# Editing an antibody against a Chromera velia gag domain protein

Our target was a retrotransposon gag domain-containing protein from Chromera velia, possibly just one domain of it.

Target sequence: MKYGNKTVQKYTDDFIEKTMQIEDITEANLLHDYLRGLPTDIRLAVKRWGVTGLEAVMTVADEEDQLIRGKRTNGDGHVA

Starting antibody Fv: VH: QVQLVQSGAEVKKPGSSVKVSCKASGYTSTPEMINWVRQAPGQGLEWMGRILLNYGVTDYNGKFKGRVTITADKSTSTAYMELSSLRSEDTAVYYCARIDEEIFVIVYWGQGTLVTVSS VL: DIVMTQTPLSLPVTPGEPASISCRSSKSLLDDDGDTYLYWYLQKPGQSPQLLIYQASNRASGVPDRFSGSGSGTDFTLKISRVEAEDVGVYYCAQGLDGQLTFGGGTKVEIK

The site was mostly helical. It ran from a basic stretch, with Arg43, Lys47 and Arg48, past Trp49 and a short loop, to a helix carrying Ala56, Thr59, Val60, Glu63 and Glu64. I'll mark antibody residues H: for heavy and L: for light, numbered sequentially along each chain; residues without a prefix are the target's.

All structures and effects came from a model's prediction of the interface, not from measurement. A script chose the edits, and each variant was compared with its parent, the best design up to that point.

## 1. L:D98E

We began with L:D98E in CDR-L3, which was predicted to be harmless but no help. The aspartate only grazed Thr52, and the longer glutamate did the same. We kept the parent.

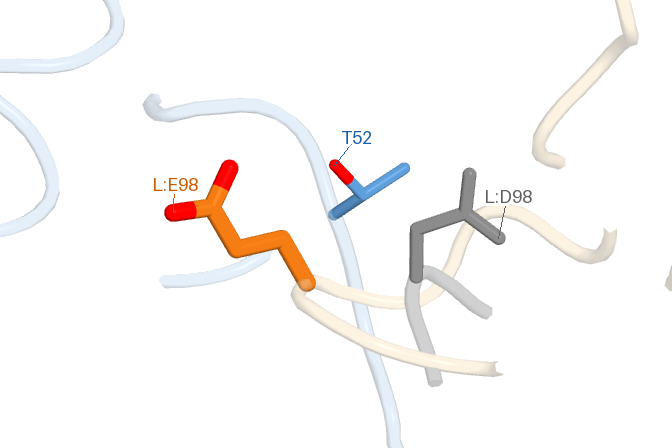
L:D98E beside Thr52, with the old side chain gray, the new one orange and the target blue. Dashes in these pictures mark polar contacts in a single prediction; a bond that most other predictions lack is treated as absent in the text.

## 2. H:R50Y and H:L52V

This CDR-H2 pair underperformed in silico and was dropped. H:Arg50 had hydrogen-bonded to the backbone of Gly50, and H:Leu52 had rested against Trp49. The model could not place the variant reliably. Tyrosine lacks arginine's flexible reach and valine is shorter than leucine, so either contact may have suffered.

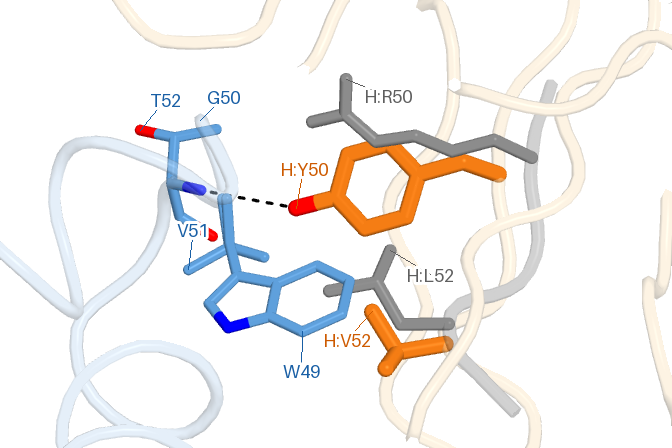
H:R50Y and H:L52V near Trp49, Gly50, Val51 and Thr52.

## 3. L:D33S and L:G99I

With L:D33S and L:G99I, computed binding fell sharply, and the parent stayed. L:Asp33 in CDR-L1 had formed salt bridges with Arg43 and Lys47, which neutral serine cannot do. Isoleucine also added bulk where L:Gly99 had skimmed Gly50 and Thr52. With no dependable structure, both explanations remained possible.

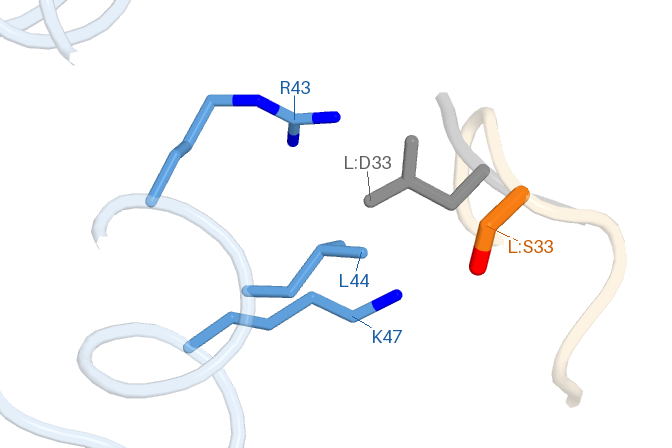
L:D33S, overlaid on the parent's pose, with Arg43, Leu44 and Lys47.

## 4. H:F104R and L:Y37F

The variant carrying H:F104R and L:Y37F was far less likely to bind, by the model, and was discarded. H:Phe104 in CDR-H3 had lain against Arg48 and Trp49, whereas L:Tyr37 had only brushed Lys47. No clear binding mode emerged. I would suspect the positive charge placed beside Arg48, though the edits weren't separated.

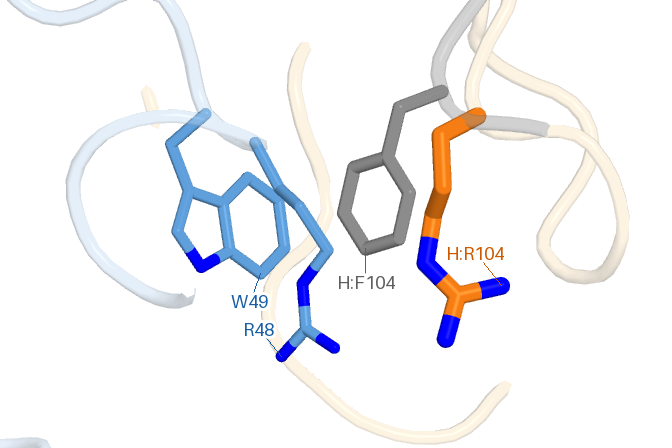
H:F104R, overlaid on the parent's pose, with Arg48 and Trp49.

## 5. H:Y55F and H:F104Y

Next came H:Y55F and H:F104Y, which left computed binding about level, so the parent stood. Without its hydroxyl, H:Phe55 gave up hydrogen bonds to Trp49 and Glu64 but still packed against Trp49, Val60 and Glu63. H:Tyr104 kept the contacts with Arg48 and Trp49. At both positions, the ring seemed to matter more than the hydroxyl.

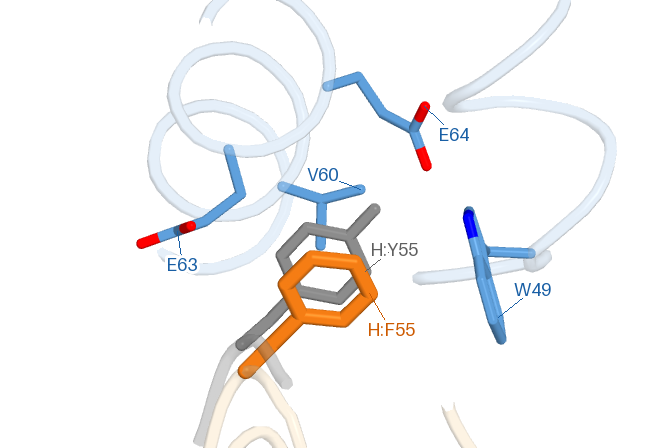
H:Y55F with Trp49, Val60, Glu63 and Glu64, the parent overlaid on the new pose.

## 6. H:F104Y and L:D31E

Pairing H:F104Y with L:D31E was predicted to be very harmful, and we moved on without it. The parent's ring contact with Arg48 and Trp49, and the salt bridge from L:Asp31 to Lys47, gave way to an uncertain pose. Because H:Tyr104 had just been tolerated, albeit with another partner, suspicion fell on L:Glu31. Its charge was the same, but its extra length may have misplaced the carboxylate.

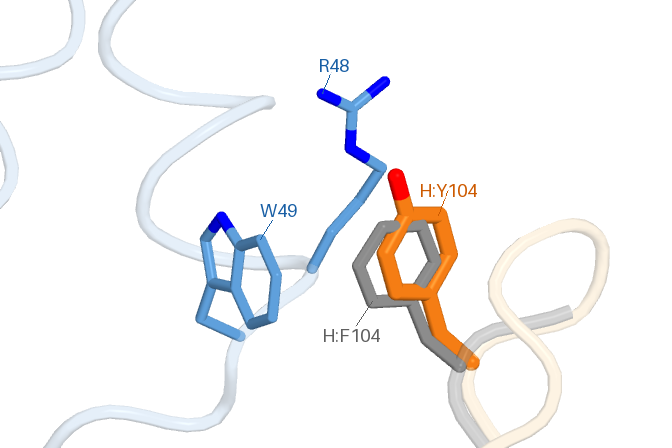
H:F104Y, overlaid on the parent's pose, with Arg48 and Trp49.

## 7. H:P31M

The single edit H:P31M, in CDR-H1, outperformed the parent in silico and was carried forward. Proline had made no lasting contact. Methionine reached Trp49, Val60 and Glu63, plausibly because a long, flexible, nonpolar side chain could settle onto that largely hydrophobic patch.

Its neighbors adjusted too. H:Thr30 gained a hydrogen bond to Glu63, H:Tyr55 traded Val60 and Glu64 for Thr59 and a hydrogen bond to Glu63, and H:Leu52 left Trp49.

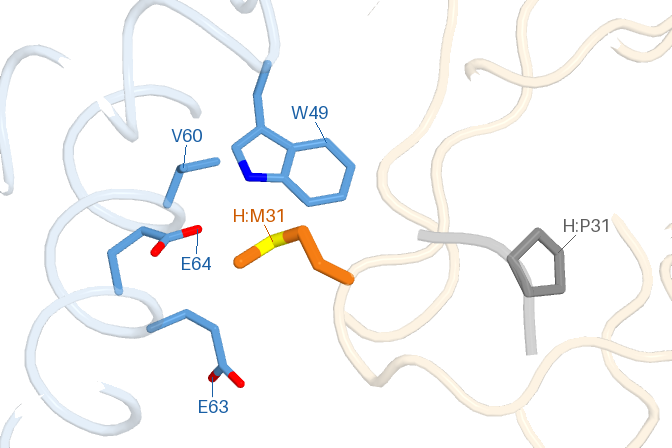
H:P31M with Trp49, Val60, Glu63 and Glu64, the parent overlaid on the new pose.

## 8. H:T30I and L:D98L

With H:T30I and L:D98L, the antibody was predicted to bind more weakly, and neither edit was kept. Isoleucine could not replace the hydrogen bond from H:Thr30 to Glu63, while L:Leu98 grazed Thr52 as before. The pose shifted: H:Leu52 returned to Trp49, but H:Met31 lost Val60 and Glu63, and H:Asp59 lost its bond to the Thr52 backbone. The missing hydroxyl seemed the likelier cause.

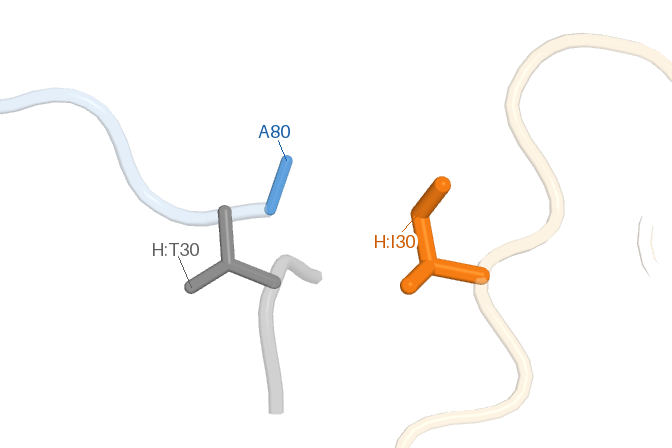
H:T30I with the target's Ala80, the parent overlaid on the new pose.

## 9. H:F104M

On its own, H:F104M lowered computed binding and was rejected. The model no longer settled on a pose. Methionine is hydrophobic too, so I infer that Arg48 and Trp49 favored the flat aromatic face that phenylalanine and tyrosine share.

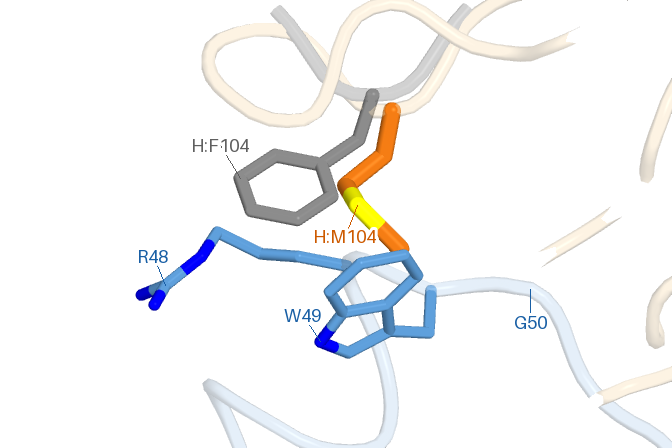
H:F104M, overlaid on the parent's pose, with Arg48, Trp49 and Gly50.

## 10. H:I99L and L:D35I

The combination of H:I99L and L:D35I underperformed badly in silico and went no further. H:Ile99 had sat by Trp49, and L:Asp35 had paired with Lys47. The variant's placement was unreliable, but removing an acid from beside the basic stretch looked costly. The altered branching near Trp49 could also have contributed.

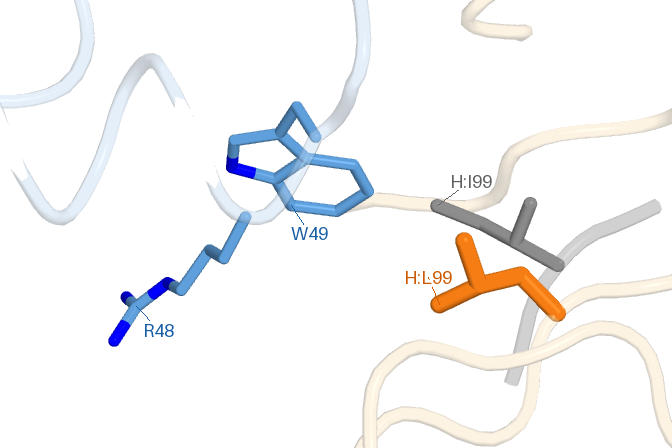
H:I99L near Arg48 and Trp49.

## 11. L:Q100K

For L:Q100K, predicted binding was essentially unchanged, and the parent remained. Glutamine had only skimmed Thr52, and lysine found no steady partner. This part of CDR-L3 appeared peripheral.

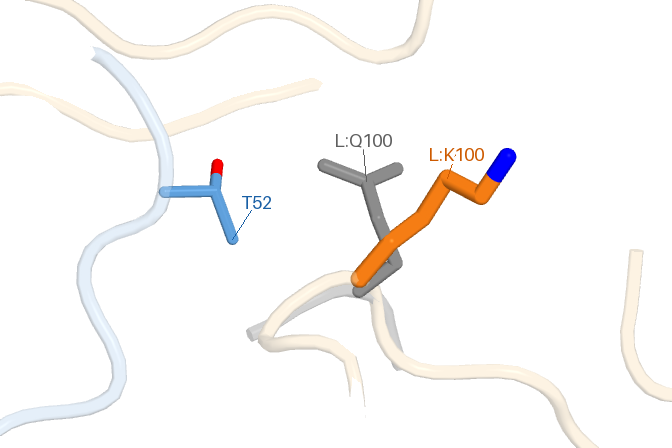
L:Q100K near Thr52.

## 12. H:Y55F and H:V57I

Together, H:Y55F and H:V57I were predicted to be helpful, giving us a new parent. H:Phe55 stayed on Thr59 and replaced the hydrogen bond to Glu63 with packing. H:Ile57 kept valine's contacts with Ala56 and Thr59 but not Glu55. Farther off, L:Asp31 packed against Lys47, L:Asp35 gained a salt bridge to Arg48, and H:Asp59 lost its bond to the Thr52 backbone.

A more hydrophobic surface may have suited this helix, but neither edit could take the credit alone.

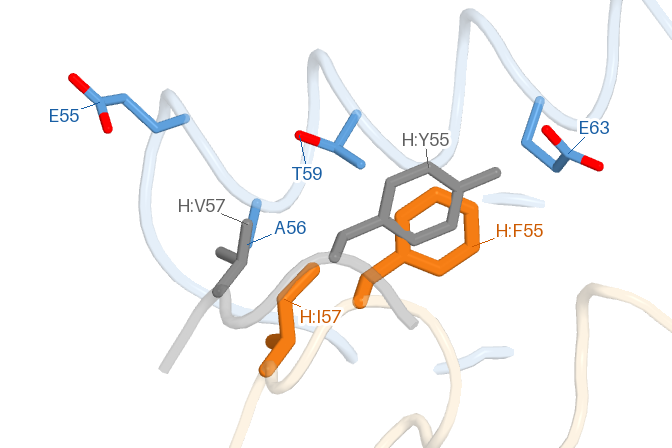
H:V57I and H:Y55F with Glu55, Ala56, Thr59 and Glu63.

## 13. H:T30S and L:D35E

Computed binding dropped steeply with H:T30S and L:D35E, so both were set aside. Serine preserved the hydrogen bond to Glu63. L:Glu35, however, held Arg48 and let go of Lys47. Although L:Asp32 picked up Lys47, L:Asp33 lost its salt bridges to Arg43 and Lys47. The longer acid probably upset the arrangement of CDR-L1, though a contribution from serine could not be excluded.

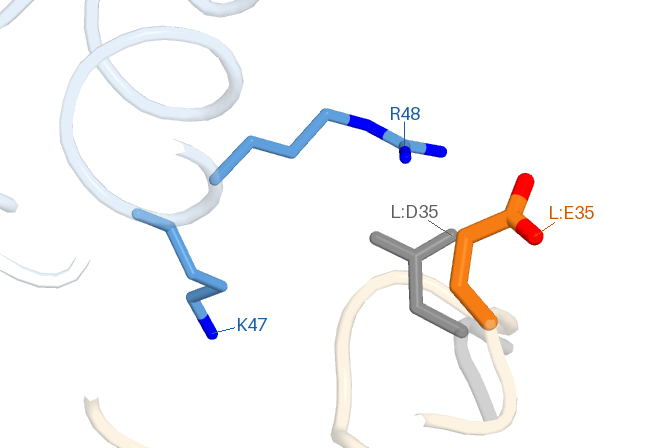
L:D35E with Lys47 and Arg48.

## 14. H:I57T and H:E101L

By the model, H:I57T with H:E101L made the antibody much less likely to bind, and the parent was retained. H:Ile57 had covered Ala56 and Thr59, and H:Glu101 had leaned on Trp49. No trustworthy pose remained. Threonine offered less nonpolar surface and leucine removed a charge near a basic region, so either might have been responsible.

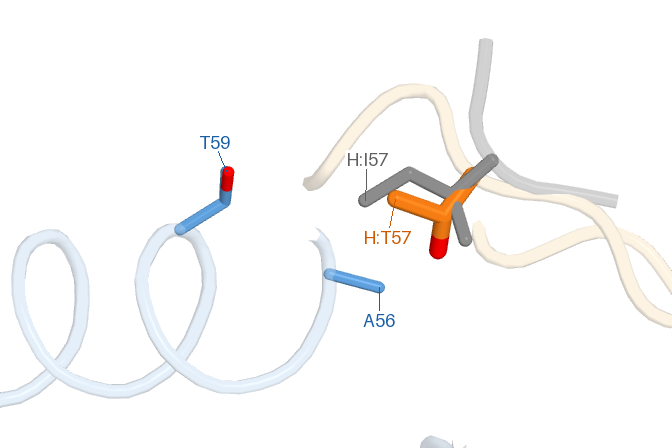
H:I57T with Ala56 and Thr59.

## 15. H:F104L and L:D31R

The variant with H:F104L and L:D31R was predicted to bind far more weakly and was not kept. Its structure was uncertain, but the chemistry suggested reasons. Leucine removed the ring facing Arg48 and Trp49, and arginine put a like charge where L:Asp31 had paired with Lys47.

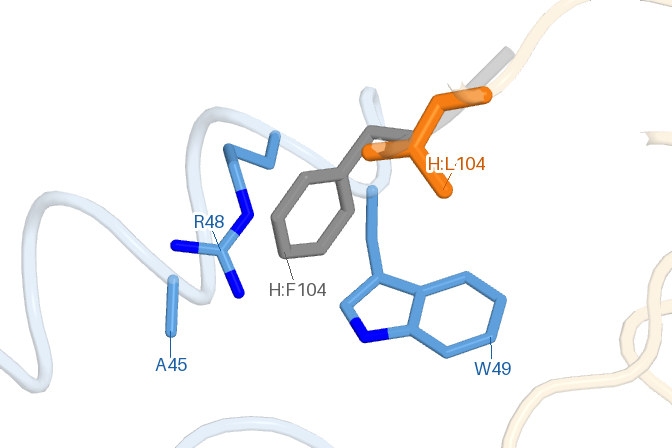
H:F104L with Ala45, Arg48 and Trp49.

## 16. H:T58I and H:I99T

With H:T58I and H:I99T, computed binding went up, and both edits were adopted. Neither threonine nor isoleucine at H:58 held a contact with the target. H:Ile99 had only grazed Trp49 in the parent, yet the smaller threonine packed against it. H:Ile57 also reached Val51, L:Asp33 packed against Arg43, and L:Asp32 gained a salt bridge to Lys47 as L:Asp35 lost its own. The interface may have reseated subtly, but the contacts didn't reveal which edit drove the gain.

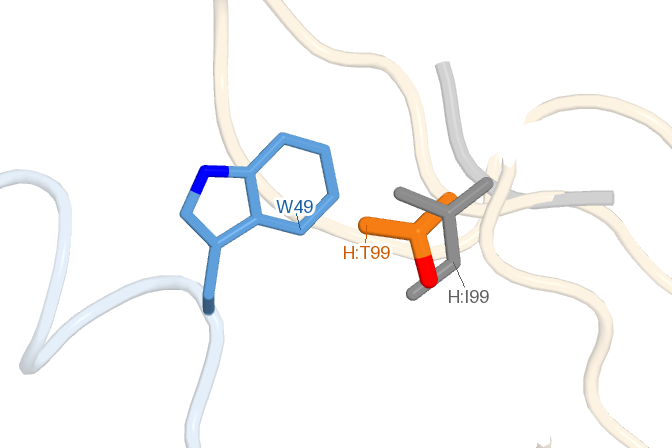
H:I99T beside Trp49.

## What this target wanted

That last variant was the best overall, carrying H:P31M, H:Y55F, H:V57I, H:T58I and H:I99T. It far outperformed the start in silico, with a confidently modelled interface.

Final design: VH: QVQLVQSGAEVKKPGSSVKVSCKASGYTSTMEMINWVRQAPGQGLEWMGRILLNFGIIDYNGKFKGRVTITADKSTSTAYMELSSLRSEDTAVYYCARTDEEIFVIVYWGQGTLVTVSS VL: DIVMTQTPLSLPVTPGEPASISCRSSKSLLDDDGDTYLYWYLQKPGQSPQLLIYQASNRASGVPDRFSGSGSGTDFTLKISRVEAEDVGVYYCAQGLDGQLTFGGGTKVEIK

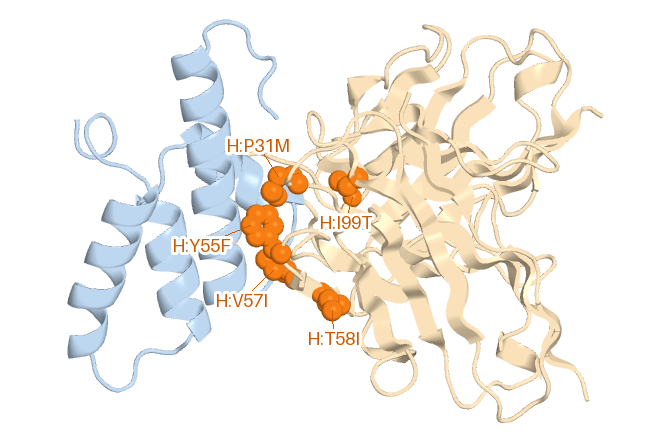
The final complex, with the target pale blue, the antibody pale orange and the changed side chains as orange spheres.

So what did the predictions favor? First, they favored surrounding Trp49, with methionines at H:31 and H:33, H:Thr99, H:Glu101, and an aromatic ring at H:104 that also met Arg48. Second, they favored nonpolar side chains at H:55 and H:57 along the Ala56 to Glu63 helix, with a hydroxyl at H:30 for Glu63. H:Arg50 and H:Asp59 supplied hydrogen bonds to the target's loop. Third, they favored short acids at L:31, L:32, L:33 and L:35, facing Arg43, Lys47 and Arg48.

They argued against losing the ring at H:104. They also disfavored lengthening, neutralizing or reversing the CDR-L1 aspartates that were tested, although those edits always came with a partner. Single edits at L:98 and L:100 offered little either way.